The site on this target poses a mixed chemical problem. Its helices present charge of both signs, with K56, R64 and R96 on one side of the ledger and D53 and E93 on the other. Among them lie greasy residues such as I49, V74, L97 and I98, and a short loop adds I100 and N101. A binder had to cover the greasy parts, pair its charges sensibly and satisfy exposed backbone groups, all at once.

The target was 6-carboxy-5,6,7,8-tetrahydropterin synthase from Candidatus Vesicomyosocius, possibly a single domain of it. The binder was a nanobody, a single antibody domain that makes contact mainly through three loops, CDR1 to CDR3. Every structure here, and every gain, loss or tie, was computed rather than measured. Both chains are numbered sequentially from their first residue, so the nanobody numbers follow no antibody scheme.

Target sequence: MFVLKIVTDFASAHSLRNYPGDCSRLHGHNWQVEVMVGSKELNNNGIVIDFRDIKKQTKTVVKRLDHQYLNKIVPFDKLNPTSENLAKYFFDEVGRLININDVKVKAVTIWETSRVSVTYSQGDL

Starting binder sequence: EVQLVESGGGLVQAGGSLRLSCAASGRTFSDYIMGWFRQAPGKERTFVARINDDGTLIYYADSVKGRFTISRDNAKNTVYLQMNSLKPEDTAIYYCAAFDINIPGGDFQYWGQGTQVTVSS

The two are predicted to dock like this:
């Protein structure tokens, strides 16, 4: 099993609905997104997928959220824009852009700050 | 909204070739992953080939790999399917489909009306 990891970031603001404390007020983060893509097989060039393609497709999803108030962006207009929901969002949405055959998104890690993160993956949690 | 119009279908002898085209109109074509699907008589629609928005990620069904080539021309808002070494089992209605990369939670949202490909023995 080969696993490739790319890292990118974006800046956005959010507030947590129906949450006690300061997180219910509008505040911003420099979010970091780690995307892990895996495969058991290599292509004819001896790679799983070009890192630049993973990064490009991740940035396509990032572009929806960057410099935005997340609470106004579908699906976060109804779903609380927590780090957990962001991790799953990137997992699902990058997967829709990349996943085919054996090449699949295996995990996404969202860093809310340099000190705390959430990882979403299927099957091993 | 985007509209997709396939062309280039027809009758061909086994071992022959056809080139299908799909013209897109409406929105910026470079926002779409494009795909080809086919439906044989009495069967479900099945995946044939897919190409991402800038042409760098291309995927084929195993049944067509090595015989079919998907490509796109973003200046002409057109996706192509070059079909070589055609077999009778390739006989189907071929559909062009589009997936807007900016719509979260989506799948191929837009579909053409299809073009018939018939491969005779």
């Amino acid at each position: 099993m080969f696993v490739l990891k790319i890292v990118t970031d974006f800046a956005s603001a959010h507030s947590l609905r129906n949450y006690p404390g300061d997180c219910s007020r509008l505040h911003g983060h420099n979010w970091q997104v780690e995307v892990m893509v895996g495969s058991k097989e290599l292509n004819n060039n001896g790679i799983v997928i070009d890192f630049r393609d993973i990064k490009k497709q991740t940035k396509t999803v990032v572009k929806r959220l960057d410099h935005q108030y997340l609470n106004k962006i579908v699906p976060f207009d109804k779903l609380n824009p927590t780090s957990e929901n962001l991790a799953k969002y990137f997992f699902d949405e990058v997967g829709r852009l990349i996943n085919i055959n054996d090449v699949k998104v295996k995990a996404v890690t969202i860093w809310e700050t340099s000190r705390v993160s959430v990882t979403y993956s299927q099957g091993d949690l | 909204e985007v509209q997709l119009v396939e062309s280039g279908g027809g009758l061909v002898q086994a071992g022959g070739s056809l080139r299908l085209s799909c013209a897109a109109s409406g929105r910026t074509f470079s926002d779409y992953i494009m795909g080809w699907f086919r439906q044989a008589p009495g069967k479900e629609r099945t995946f044939v080939a897919r190409i991402n928005d800038d042409g760098t990620l291309i995927y084929y069904a195993d049944s067509v790999k090595g015989r079919f080539t998907i490509s796109r021309d973003n200046a002409k808002n057109t996706v192509y399917l070059q079909m070589n070494s055609l077999k009778p089992e390739d006989t189907a209605i071929y559909y062009c489909a589009a997936f807007d990369i900016n719509i979260p939670g989506g799948d191929f949202q837009y579909w053409g009306q299809g073009t018939q490909v018939t491969v005779s023995s």

In the starting model, the binder's I33 (CDR1) packed on target L97, and its framework F47 packed on I100. In CDR2, R50 used its side chain to hydrogen-bond the backbone of R96 and L97, D53 and D54 both formed salt bridges with K56, T56 hydrogen-bonded D53 of the target, L57 packed on I49 and D53, and Y59 packed on I100 and hydrogen-bonded the backbone of I98. In CDR3, F99 packed on R96, I101 packed on T60 and L97 while its backbone hydrogen-bonded R64, P104 packed on R64, and the backbone of G105 hydrogen-bonded E93. This was the first baseline.

Candidate 1: I103L with G106L

Carrying I103L and G106L, the binder was probably a far weaker one than the baseline, which stayed in place. Both mutations sat in CDR3. I103 had made only light contact with target R64 and E93, and G106 had just grazed R96. Neither leucine could be placed with confidence. Leucine is much bulkier than glycine, so crowding at 106 may have contributed, but the pair was never separated.

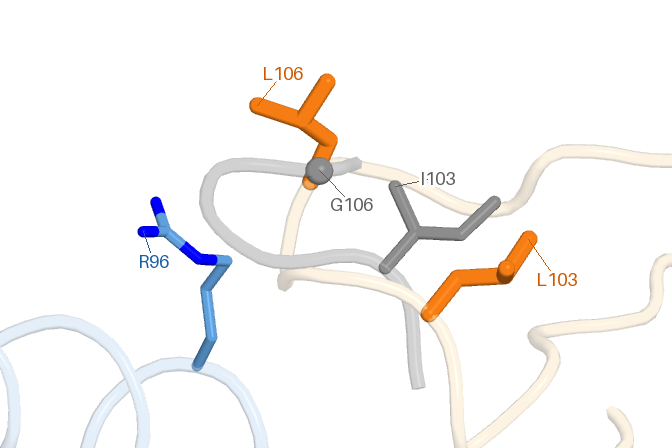
Close-up of I103L and G106L near target R96, with the old side chains in gray, the new ones in orange and the target's residues in blue. Dashes in these pictures mark polar contacts in a single prediction; a bond that most other predictions lack is treated as absent in the text.

Candidate 2: R50L

With R50L made, predicted binding was badly compromised, and the baseline was kept. This was a single CDR2 mutation, so the effect belongs to it. The side chain of R50 had hydrogen-bonded the backbone of target R96 and L97. Leucine has a greasy side chain that cannot form hydrogen bonds, which probably left those backbone groups without a partner, although the model offered no reliable position for it.

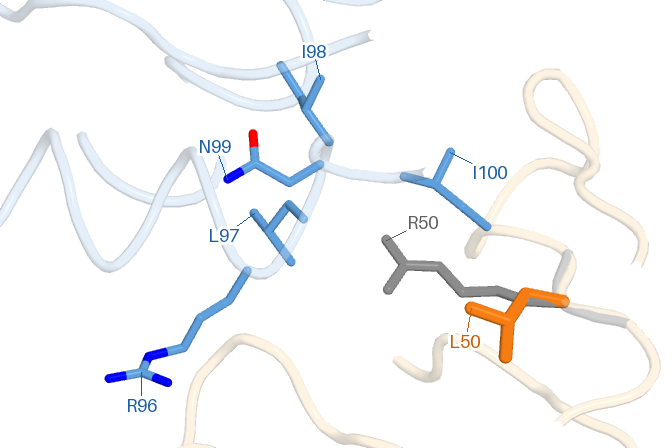
Close-up of R50L, laid onto the earlier design's pose, with target R96, L97, I98, N99 and I100.

Candidate 3: N52R with F99M

The N52R and F99M variant was a drop: it was predicted to bind the target worse, and the baseline stood. N52, in CDR2, had lightly touched target K56 and Q57, while F99, in CDR3, had packed on R96. The new contacts were unresolved. One plausible problem was that R52 brought a second positive charge close to K56, but the loss of the aromatic ring at 99 could equally have mattered.

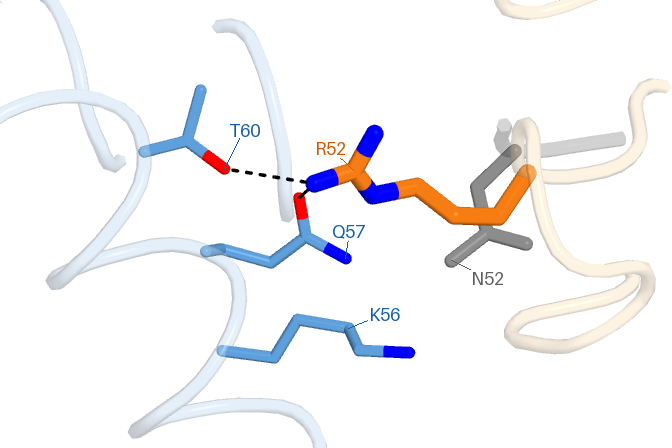
Close-up of N52R beside target K56, Q57 and T60.

Candidate 4: L57F with F99W

Against the baseline, L57F and F99W were predicted to leave the binder a poorer one, so neither was carried forward. L57, in CDR2, had packed on target I49 and D53, and F99 had packed on R96. Both replacements were larger and still aromatic or greasy, so lost greasiness is an unlikely cause. The added bulk may have fitted badly, but the model did not settle where either ring went, or which one did the harm.

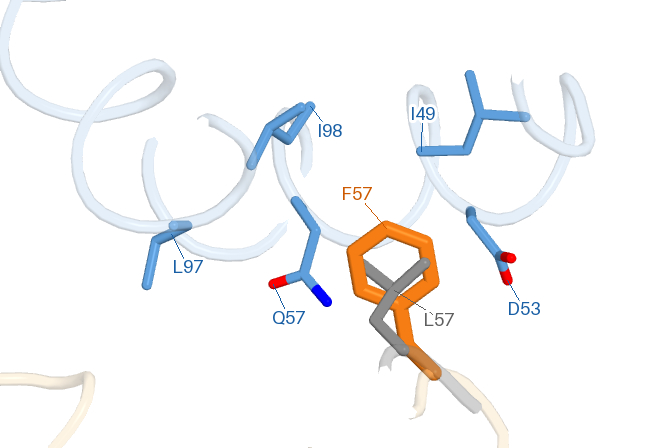
Close-up of L57F beside target I49, D53, Q57, L97 and I98.

Candidate 5: L57F with P104A

Carrying L57F and P104A, the binder was probably weaker than the baseline, which was retained. L57F returned here with a different partner. P104, in CDR3, had packed on target R64, and alanine offers less surface for such packing. Neither new side chain had a dependable placement. L57F had now appeared in two losing pairs, which is suggestive, but it had not been tried alone.

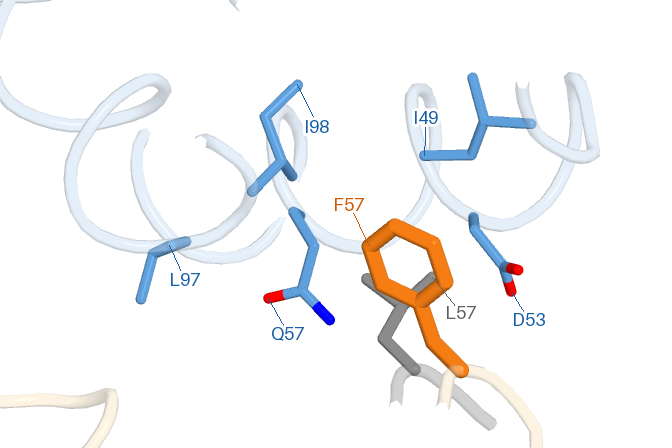
Close-up of L57F beside target I49, D53, Q57, L97 and I98.

Candidate 6: P104F

With P104F made, predicted binding was improved, and this binder became the new baseline. The old proline had packed on target R64. The phenylalanine instead packed on V74, P75, Y89 and E93, a wider patch that is largely greasy or aromatic. A large aromatic side chain suits such a surface, which probably accounts for the gain. The mutation was made alone, so the credit is its own.

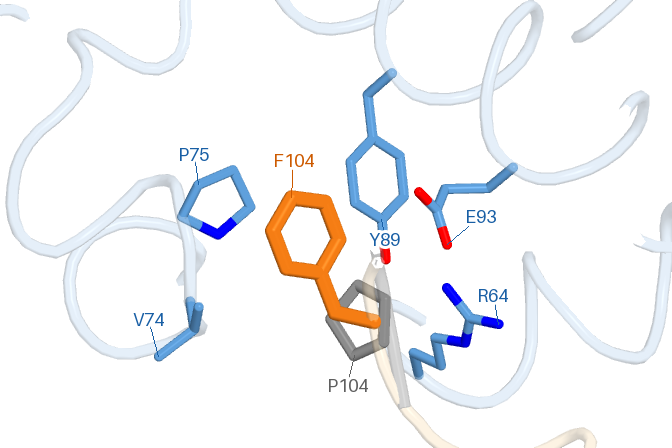
Close-up of P104F among target R64, V74, P75, Y89 and E93.

Candidate 7: I103R with F104V

The I103R and F104V variant was a clear drop, predicted to bind the target far worse, and the baseline was unchanged. F104 had been packing on target V74, P75, Y89 and E93, while I103 only brushed R64 and E93. Valine is greasy but much smaller than phenylalanine, so it probably covered less of that patch. The arginine at 103 may have hurt too, and the poorly defined new contacts cannot divide the blame.

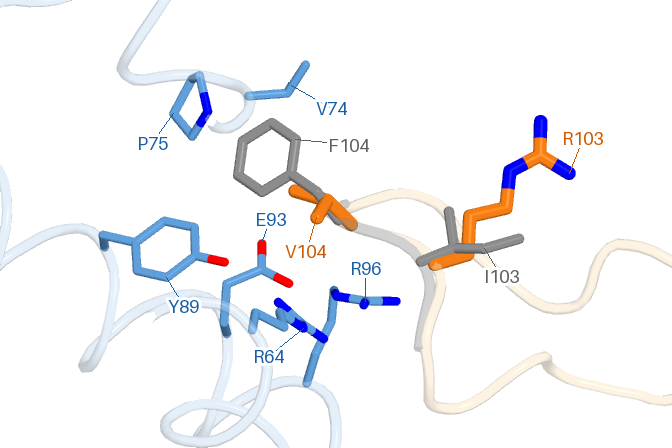
Close-up of I103R and F104V near target R64, V74, P75, Y89, E93 and R96.

Candidate 8: L57A

Against the baseline, L57A was predicted to leave the binder a much poorer one, and it was set aside. In this baseline L57 packed on target I49, D53 and I98. Alanine keeps only a stub of that greasy side chain, so most of the packing was probably lost, though its exact position was uncertain. As a single mutation, it showed that the model relied heavily on the leucine.

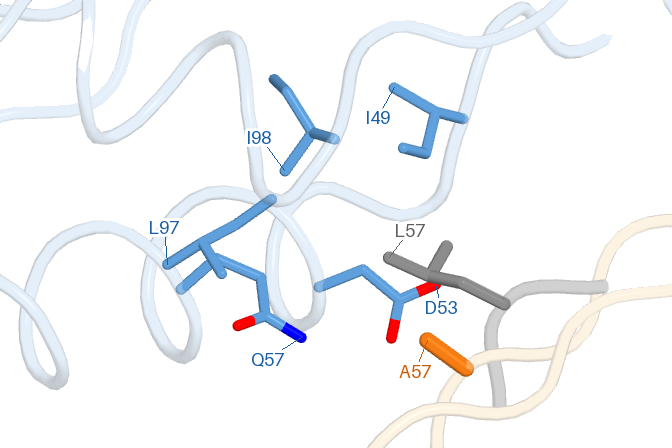
Close-up of L57A beside target I49, D53, Q57, L97 and I98.

Candidate 9: I103W with G105E

Carrying I103W and G105E, the binder was probably a far weaker one than the baseline, which remained. I103 had only light contact with target R64 and E93. The backbone of G105 had hydrogen-bonded E93. Glutamate at 105 put a negative charge near the negative E93, a likely source of repulsion. Tryptophan at 103 was a large change as well, and neither residue could be modelled with confidence, so the pair stays unresolved.

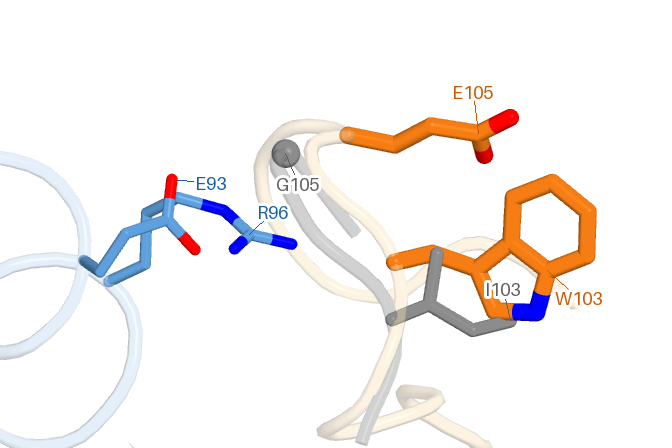
Close-up of I103W and G105E near target E93 and R96.

Candidate 10: R50D with F99L

With R50D and F99L made, predicted binding was severely compromised, and the baseline held. R50 had again been hydrogen-bonding the backbone of target R96 and L97 through its side chain, whereas F99 made only slight contact with the same two residues. Aspartate is shorter than arginine and carries the opposite charge, so it probably could not take over the role. F99L may have added to the loss. No firm contacts emerged for either.

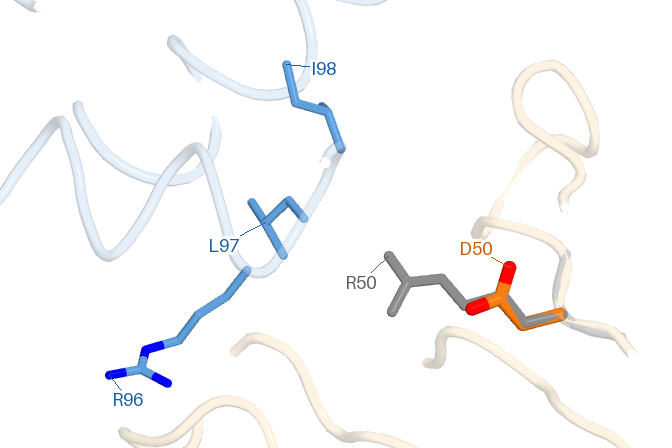
Close-up of R50D, laid onto the earlier design's pose, with target R96, L97 and I98.

Candidate 11: G105D

The G105D variant was another drop, predicted to bind the target far worse, and the baseline carried on. Here an acid was tested at 105 by itself. The glycine's backbone had hydrogen-bonded target E93, and the aspartate had no well-defined contacts. Like charges repel, so a negative side chain close to E93 is a reasonable explanation.

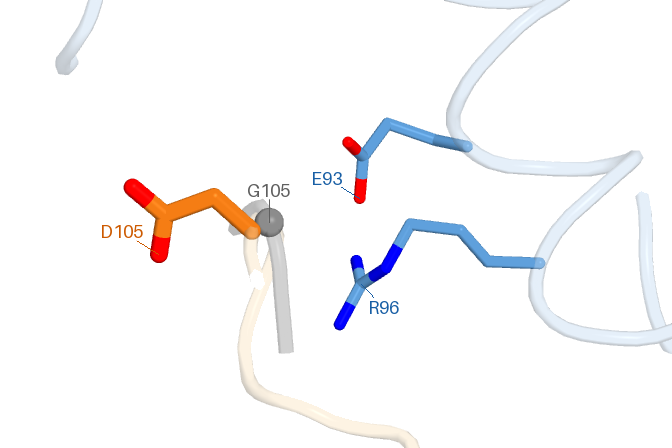
Close-up of G105D near target E93 and R96.

Candidate 12: G105N

Against the baseline, G105N was predicted to leave the binder essentially unchanged, so it was not carried forward. Asparagine is close to aspartate in size but has no charge. The backbone hydrogen bond to target E93 survived, and a new hydrogen bond to R96 appeared. Elsewhere, the binder's Y59 gained packing on N101 but lost its hydrogen bond to the backbone of I98. These gains and losses may roughly have cancelled.

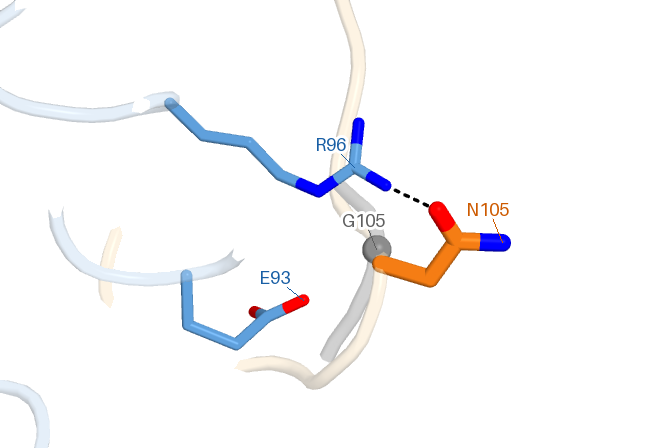
Close-up of G105N near target E93 and R96.

Candidate 13: F104V with G105Y

Carrying F104V and G105Y, the binder was probably a far weaker one than the baseline, which was kept. F104 had packed on target V74, P75, Y89 and E93, and the backbone of G105 had bonded E93. F104V had also featured in an earlier losing pair, and valine's smaller size again offers a fair explanation. The bulky tyrosine is just as much a suspect, and the model placed neither side chain securely.

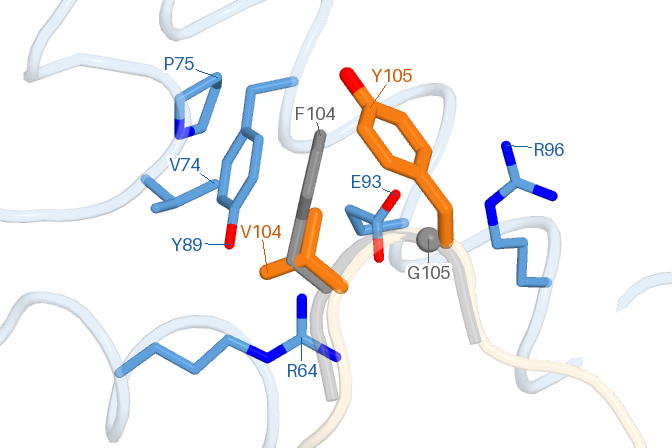
Close-up of F104V and G105Y near target R64, V74, P75, Y89, E93 and R96.

Candidate 14: D54G

With D54G made, predicted binding was improved, and this binder became the new baseline. That is surprising on its face, because D54 had formed a salt bridge with target K56 and glycine only grazed that lysine. Y59 gained packing on N101 and lost its hydrogen bond to the backbone of I98, but the same exchange had accompanied a neutral result with G105N. The contacts therefore do not explain the gain.

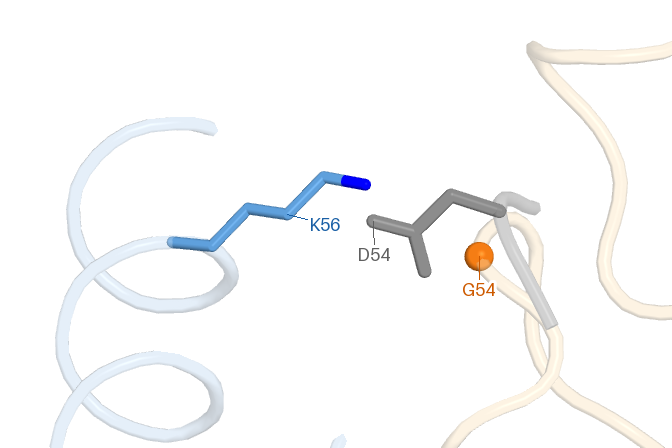
Close-up of D54G beside target K56.

Candidate 15: N52S with Y59G

The N52S and Y59G variant was a keeper: it was predicted to bind the target better, and it became the new baseline. S52 touched target Q57 as lightly as N52 had. Y59 had packed on I100 and N101, and glycine kept only a faint contact with I100. Meanwhile F99 gained packing on L97, which may have offset part of that loss. The contacts do not fully account for the gain, nor do they show which mutation produced it.

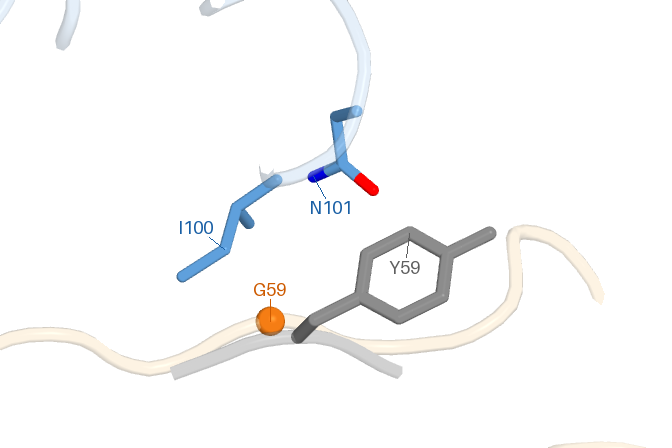
Close-up of Y59G near target I100 and N101.

Candidate 16: G105T

Against the baseline, G105T was predicted to leave the binder a far poorer one, and the baseline stood. Threonine is uncharged, so repulsion from target E93 cannot be the reason here. What changed was the backbone hydrogen bond, which moved from E93 to R96. Losing the E93 bond probably mattered, since G105N had kept it and broken even.

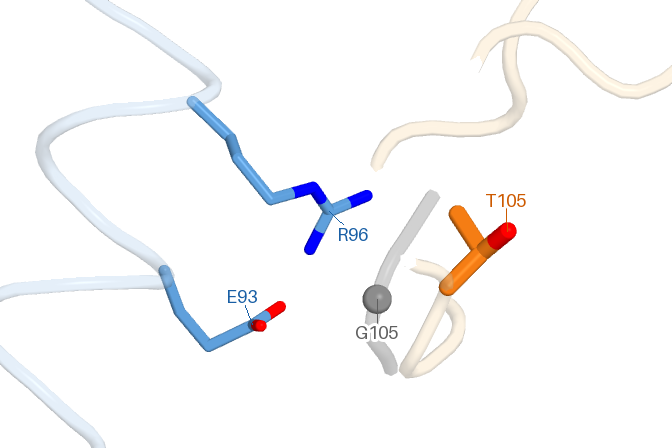
Close-up of G105T near target E93 and R96.

What this target wants

The overall best was the baseline left by candidate 15, carrying P104F, D54G, N52S and Y59G. It was predicted to bind far better than the starting design.

Final binder sequence: EVQLVESGGGLVQAGGSLRLSCAASGRTFSDYIMGWFRQAPGKERTFVARISDGGTLIGYADSVKGRFTISRDNAKNTVYLQMNSLKPEDTAIYYCAAFDINIFGGDFQYWGQGTQVTVSS

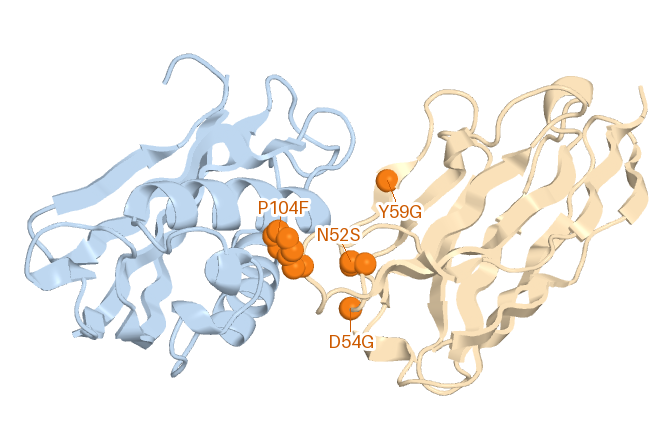
The whole final complex, with the target in pale blue, the binder in pale orange and the side chains that differ from the start as orange spheres.

The predictions favored an arginine at binder position 50, where its side chain reached the backbone around target R96. Leucine alone failed there, and aspartate failed alongside F99L. They favored leucine at 57, against I49 and D53: alanine alone was far worse, and phenylalanine lost in both of its pairs. At 104 they favored a large aromatic side chain over V74, P75, Y89 and E93. Valine did badly there, though always with a partner mutation.

Position 105 called for a residue that preserved the backbone hydrogen bond to E93. Glycine did so, and asparagine was an even trade. Acids there are best avoided, and threonine also did poorly.

One acid facing K56 appeared to be enough. The binder's D53 kept its salt bridge in the final model, while D54 proved dispensable. Small residues at 52 and 59 were favored as a pair, with their separate shares unknown.

Other lessons are looser. Every change at 99, 103 or 106 lost, but always in company, so keeping F99, I103 and G106 is the cautious choice rather than a demonstrated need. I33, T56 and I101 held contacts in the final model but were never varied. The broader lesson is that counting contacts was not enough: filling a greasy patch paid off as expected, yet removing a salt bridge was also predicted to help.